# Nanobody design against Immunity protein 22

The starting design is a 121-residue nanobody (VHH) modelled against Immunity protein 22 from Eubacteriales, possibly a single domain of it. All structures and binding effects here are computed, not measured. Numbering runs sequentially along each chain, without an antibody scheme.

Target: MEEVITISNWFDGPLEGLAYYNGIVCIYERVFDEALDEYIDEYYLTPVTDNEKDEMMSEWREWCNAYSNNDTDSYYKAHLKERAIDRVLINSEFRRTYRKKAKFDGRFEKGFIPVGYYVEWYD

Starting nanobody: QVQLVESGGGLVQAGGSLRLSCTASGYISRHYDIAWYRQAPGKERELVAAIINRHRLKYADSVKGRFTISRDNTKNTVSLQMDSLKPEDTAVYYCNAIVRLFFGDEGFEFWGQGTQVTVSS

Predicted structure:
Amino acid sequence: MEEVITISNWFDGPLEGLAYYNGIVCIYERVFDEALDEYIDEYYLTPVTDNEKDEMMSEWREWCNAYSNNDTDSYYKAHLKERAIDRVLINSEFRRTYRKKAKFDGRFEKGFIPVGYYVEWYD
Amino acid sequence: QVQLVESGGGLVQAGGSLRLSCTASGYISRHYDIAWYRQAPGKERELVAAIINRHRLKYADSVKGRFTISRDNTKNTVSLQMDSLKPEDTAVYYCNAIVRLFFGDEGFEFWGQGTQVTVSS
Repeated sequence: MEEVITISNWFDGPLEGLAYYNGIVCIYERVFDEALDEYIDEYYLTPVTDNEKDEMMSEWREWCNAYSNNDTDSYYKAHLKERAIDRVLINSEFRRTYRKKAKFDGRFEKGFIPVGYYVEWYD
Repeated sequence: QVQLVESGGGLVQAGGSLRLSCTASGYISRHYDIAWYRQAPGKERELVAAIINRHRLKYADSVKGRFTISRDNTKNTVSLQMDSLKPEDTAVYYCNAIVRLFFGDEGFEFWGQGTQVTVSS
């Protein structure tokens, strides 16, 4: 079991974010199966540099702070910007290093800040 | 503020094709849900096609197999290719974008002003 750090997108569960995999910080991206026209419970894992992690964490903190302070204007404006994960992943399909099934902590909800929550990566 | 601009509407004969484009001022991030709606005179606005969370495609039954929604990542543009057009496809077509919020219950919704598509017999 490894820590989930952020959830950058949600559709019937976590779609994208940062989590640990084998002690390495990775972007996780839920796989969309085009033949099924559905998201499946498999994830691409892309190791990130310290700078990329810092960029994504800075955005995440901005979202959390704006929301916690009831700063609706800042919160909405932050969602109109290009997301840090999109900048990191631009032309990055070659960087996807692992593909794993996931079992996320059953307590995950949309809008939940995942402090002390885990994912299990498996084949 | 996001502004959506549609283009590509016009008059076409039945059986013909048109390609609609929707371009946003500012960034259309891949996390936006993008859709085409249409409204014929005297009818309710109806969903035509959508891209949900970058990948999930939805189509109205009446257009499936004839219309294709696609995203051009290089131009920040979403398109609707309309083939085998029928007179009943005549409507004002609207681009719609929803920016999902992670916290809270609602996102921002933006509409274009619409583009007329007219399919003659």

The binder's CDR3 lies against an aromatic, largely helical surface, where its F102 and F103 pack on target W60 and W63 and its V99 on target H79 and L80. CDR2 covers target F11, F32 and Y39, with salt bridges to target E16 and E38. CDR1 reaches target E82, R83 and D86.

1. Model output for F103Y: impaired binding to the target. Binder F103, in CDR3, packs among target W60, W63, C64, Y67, Y75 and I113, while the tyrosine variant has no reliable pose. The added hydroxyl may be hard to accommodate in such nonpolar surroundings.

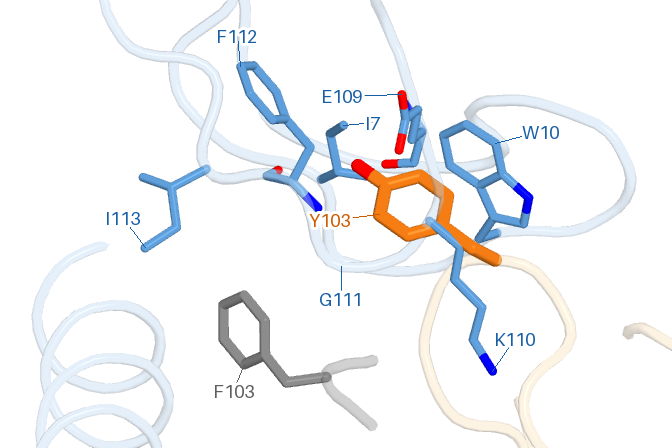
F103Y laid onto the earlier pose near target I7, W10 and F112, with the old side chain gray, the new one orange and target residues blue. These views use one predicted model apiece and draw its polar contacts as dashes; the text counts only contacts that most of the models share.

2. The I28T variant is predicted to bind tighter than the starting design. In CDR1, I28 has no stable contact, whereas T28 pairs backbone to backbone with target L80 and hydrogen-bonds to the backbone of target E82. The pose shifts: binder Y27 and S29 leave target E82 and D86 for L80. A small polar residue seems to suit this exposed stretch of backbone. The mutation is kept.

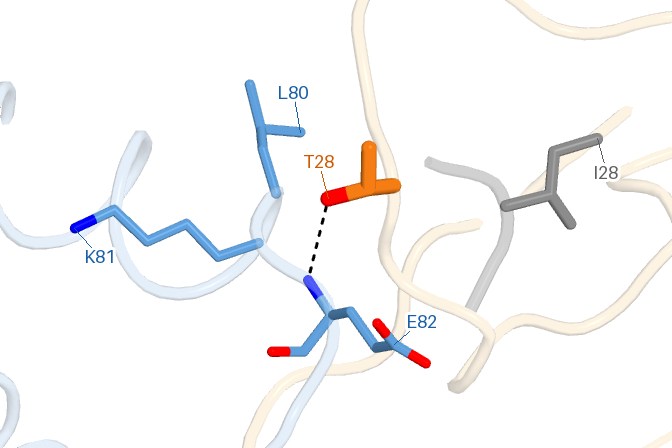
I28T by target L80, K81 and E82, with the old binder laid onto the new pose.

3. Predicted consequence of F103G: greatly weakened binding. In the shifted pose, binder F103 packs on target I7, W10, W63 and F112. Glycine makes a backbone hydrogen bond with I7, which apparently cannot make up for losing the ring's hydrophobic packing.

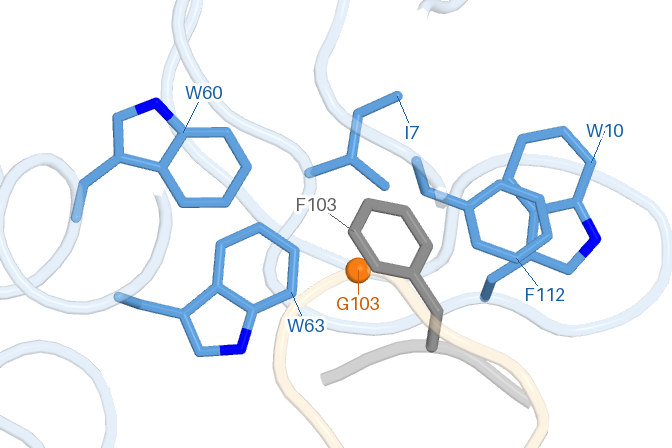
F103G among target I7, W10, W60, W63 and F112.

4. The binder is altered by R56K, L57K and E106L, and its predicted grip loosens. In CDR2, K56 trades arginine's salt bridge with target D37 for one with E38 and packs on target F32. K57 and CDR3's L106 only graze the target, at positions that had no stable contact. Binder N53 loses hydrogen bonds to target N9 and Y39, but no single mutation can be blamed.

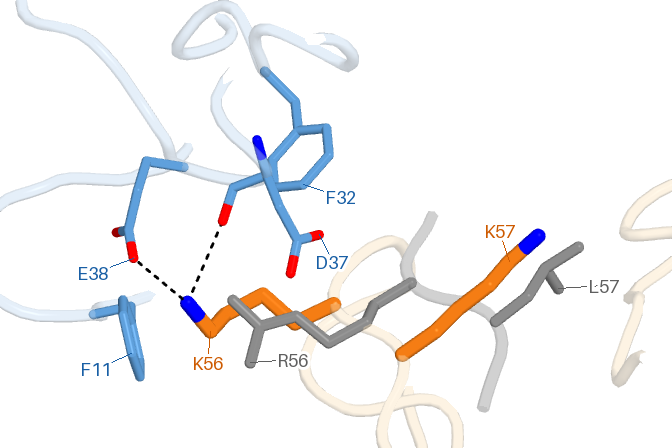
R56K and L57K near target F11, F32, D37 and E38.

5. Model output for D105L: severely impaired binding, with no dependable pose. Binder D105, in CDR3, only brushes target F11, so its contacts do not explain the loss. Aspartate may help shape the loop.

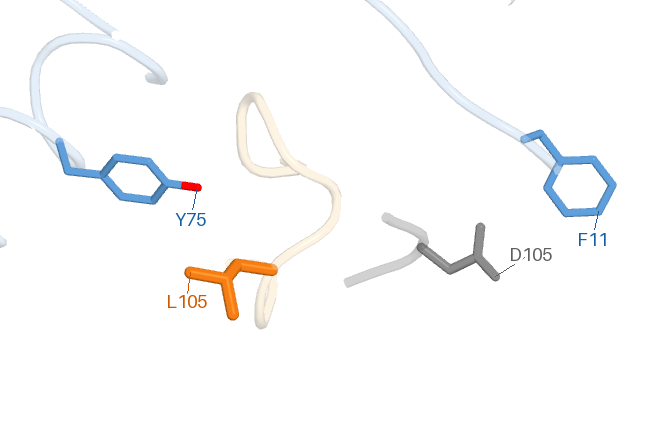
D105L laid onto the earlier pose near target F11 and Y75.

6. Against the best design so far, the R56P variant is predicted to bind much more weakly. Binder R56 forms a salt bridge with target D37 and a hydrogen bond to its backbone. Proline has no charge for this acidic loop and restricts CDR2's backbone, either of which could explain why no convincing pose emerges.

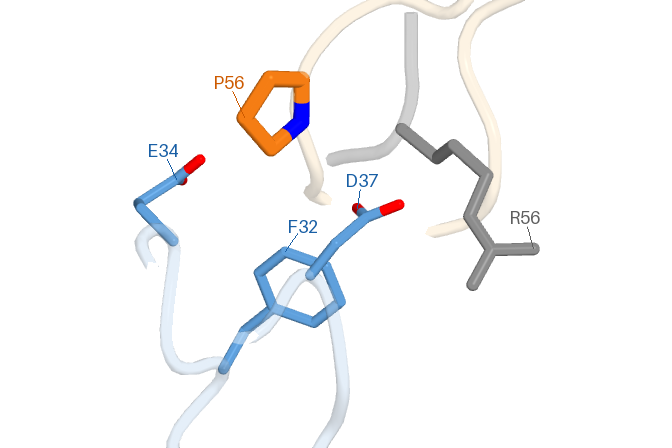
R56P beside target F32, E34 and D37.

7. Predicted consequence of S29G, L101N and F103V: much weaker binding and an uncertain pose. Binder S29 sits against target L80, L101 packs on target Y75 and H79, and F103 reaches target W10 and W63. Each replacement offers less nonpolar surface, so the costs may add up.

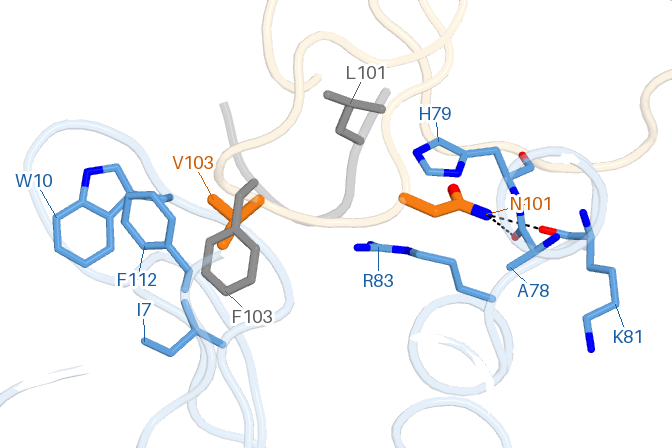
F103V and L101N near target I7, W10, H79 and F112.

8. With R30G, V99T and F103W, the binder's modelled grip loosens sharply and its placement is unreliable. Glycine removes CDR1's salt bridge to target E82, threonine puts a hydroxyl where valine packs on target L80, and tryptophan may crowd the site by target W10 and W63. These effects cannot be separated.

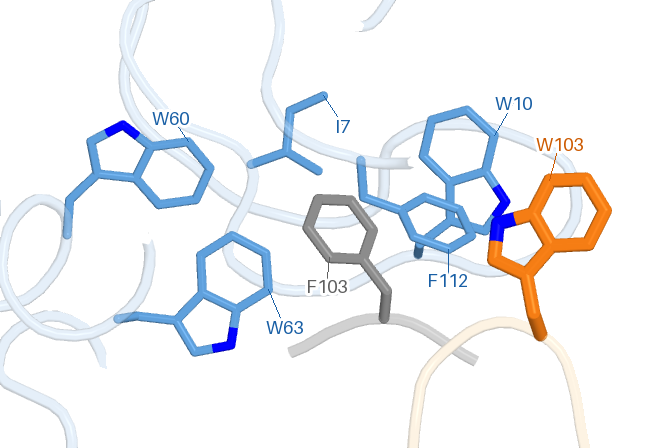
F103W laid onto the earlier pose among target I7, W10, W60 and W63.

9. Model output for H31M, F102S and F108G: heavily impaired binding, without a credible pose. Binder H31 packs on target N9 and R83, binder F102 on target E59, W63, H79 and R83, and binder F108 on target Y75, Y76 and H79. Removing two well-packed CDR3 rings is a plausible cause, though H31M may contribute.

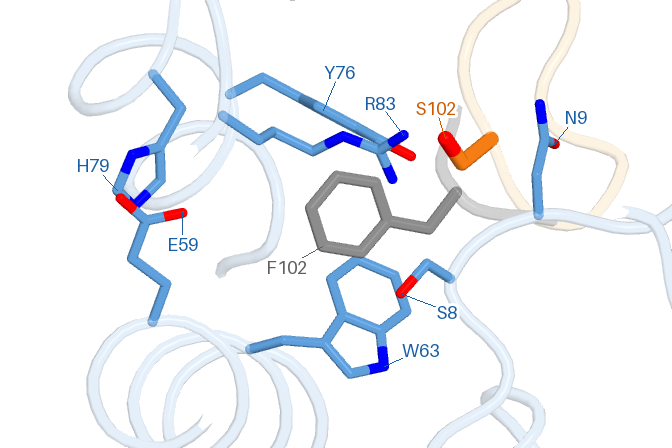
F102S near target E59, W63, H79 and R83.

10. The V99M, F102V and F110L variant is expected to bind far more weakly than the best design so far. Binder V99 rests on target L80, F102 on target W63 and H79, and F110 on target Y76. All three replacements are hydrophobic, yet the pose is unresolved, suggesting that side-chain shape matters too.

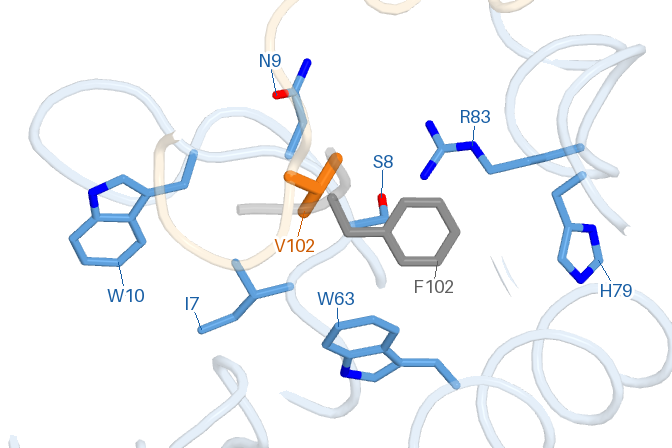
F102V near target W10, W63, H79 and R83.

11. Predicted consequence of V99A, F102M and F110Y: greatly weakened binding, with no trustworthy pose. Alanine offers target L80 less surface, methionine replaces the flat ring against target W63, and tyrosine adds a hydroxyl by target Y76. All three variants lacking binder F102 fare poorly, although none changes it alone.

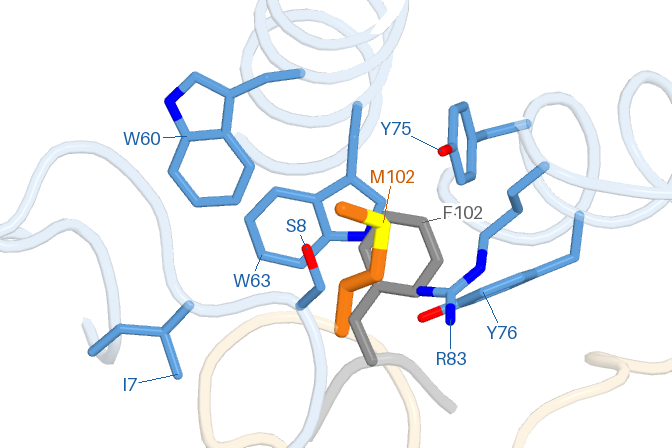
F102M near target W60, W63, Y75 and R83.

12. The binder is altered by S29D, and its predicted grip becomes much looser. Binder S29 packs on target L80 and shares a backbone hydrogen bond with it; the aspartate variant finds no settled pose. This close approach may suit serine specifically, and a negative charge could be unwelcome near target E82.

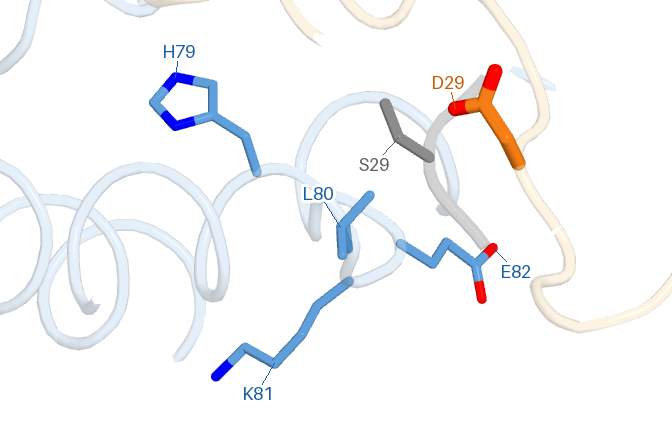
S29D beside target H79, L80, K81 and E82.

13. Model output for Y27R, S29T and R100Y: strongly impaired binding and a doubtful pose. Binder Y27 and S29 both pack on target L80, while CDR3's R100 only skims target N9 and H79. Placing a charge and a branched side chain against L80 may disturb CDR1, but R100Y could also be responsible.

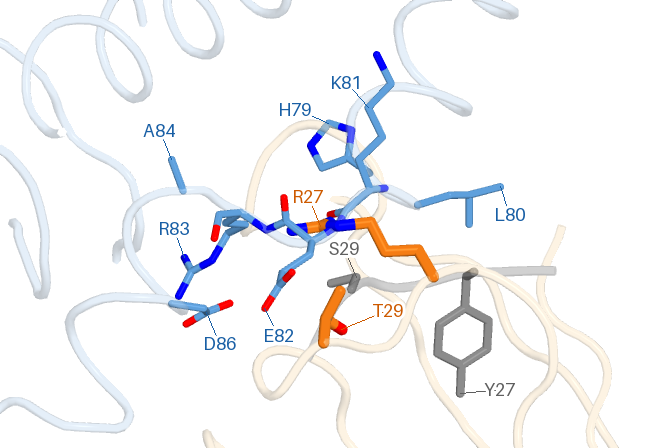
Y27R and S29T laid onto the earlier pose near target L80, K81 and E82.

14. The H31N, R56K and V99L variant is predicted to bind tighter than the best design so far. Binder N31 hydrogen-bonds to target N9, where histidine only packed, and stays against target R83. L99 keeps valine's contact with target L80. K56 leaves target D37 to pack on F32 and form a salt bridge with E38. It makes those same two contacts in variant 4, which loses ground, so the gain cannot be assigned to it. All three mutations are kept.

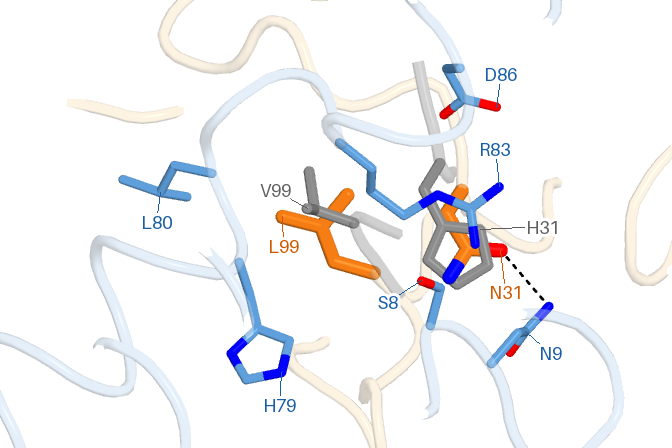
H31N and V99L near target N9, H79, L80 and R83.

15. Predicted consequence of F108H: much weaker binding. Binder F108 packs on target Y76 and H79, but histidine retains only Y76. Elsewhere, binder R100 loses a hydrogen bond to target N9, and F102 loses target S8 and R83. The smaller, more polar ring probably supports CDR3 less well against the helix.

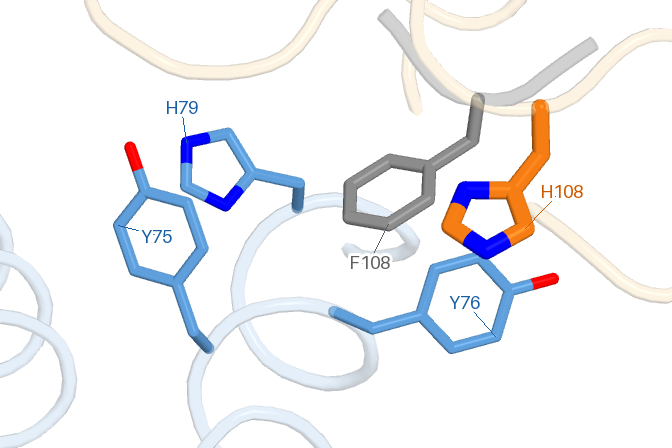
F108H against target Y75, Y76 and H79.

16. With N53I, R54L and H55R in CDR2, the binder's predicted grip tightens. I53 gives up asparagine's side-chain hydrogen bonds but packs on target F11 as well as Y39. L54 makes only glancing contacts, shedding both a salt bridge to target E16 and a likely repulsion from target R83. R55 leaves target Y39, stays on F32 and adds a salt bridge to E34. Binder L57 also gains a backbone hydrogen bond to target D37. Better matching of charge and nonpolar surface may explain the joint gain, and all three mutations are kept.

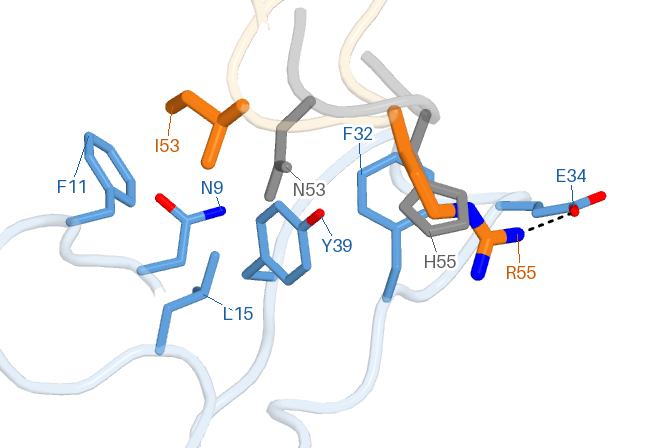
N53I and H55R near target F11, F32, E34 and Y39.

17. Model output for L57P: impaired binding. Position 57 loses its backbone hydrogen bond to target D37, and the salt bridges from binder R55 and K56 to target E34 and E38 disappear. Proline may distort this end of CDR2.

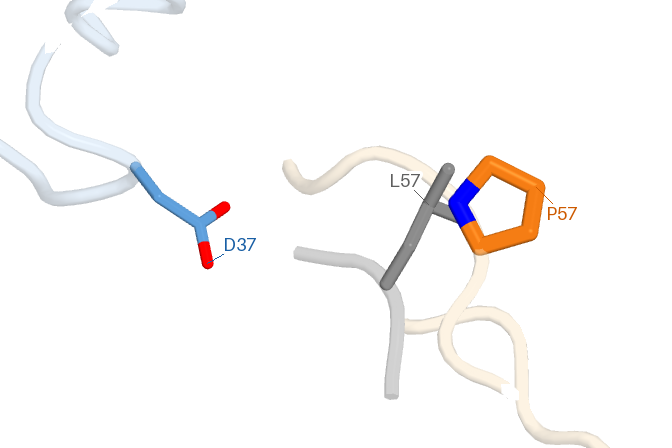
L57P beside target D37.

18. The L57G variant is predicted to bind more weakly than the best design so far. The same bond to target D37 and the same two salt bridges are lost. Since flexible glycine and rigid proline act alike, leucine probably helps hold CDR2 in a shape that lets its neighbors reach the acidic loop.

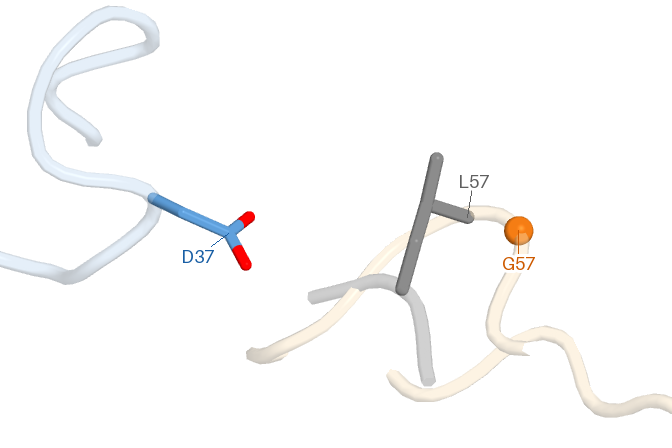
L57G beside target D37.

The best design overall is variant 16, carrying I28T, H31N, N53I, R54L, H55R, R56K and V99L. It has a confidently modelled interface and is predicted to bind far better than the start.

Final nanobody: QVQLVESGGGLVQAGGSLRLSCTASGYTSRNYDIAWYRQAPGKERELVAAIIILRKLKYADSVKGRFTISRDNTKNTVSLQMDSLKPEDTAVYYCNAILRLFFGDEGFEFWGQGTQVTVSS

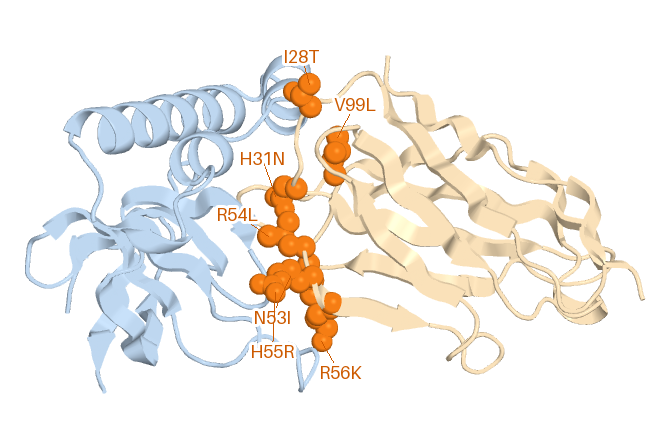
The whole final complex, with the target pale blue, the binder pale orange and side chains that differ from the start as orange spheres.

Against this target, the predictions favor a CDR3 rich in phenylalanine. Binder F103 packs on target I7, W10 and W63, binder F102 on target W60, W63 and H79, and binder F108 on target Y75, Y76 and H79. The evidence is most direct at binder positions 103 and 108, where single mutations to smaller or more polar residues reduce predicted binding. Binder D105, which hydrogen-bonds to target W10 in the final model, is also worth retaining.

In CDR1, the predictions favor small, neutral polar residues: T28 and S29 along the backbone of target L80 and, less certainly, N31 by target N9. In CDR2, they favor a hydrophobic residue at 53 against target F11 and Y39, and positive side chains at 55 and 56 facing target E34 and E38, though these choices come from combined mutations. They disfavor aspartate at binder position 29, leucine at 105, proline at 56 or 57, and glycine at 57.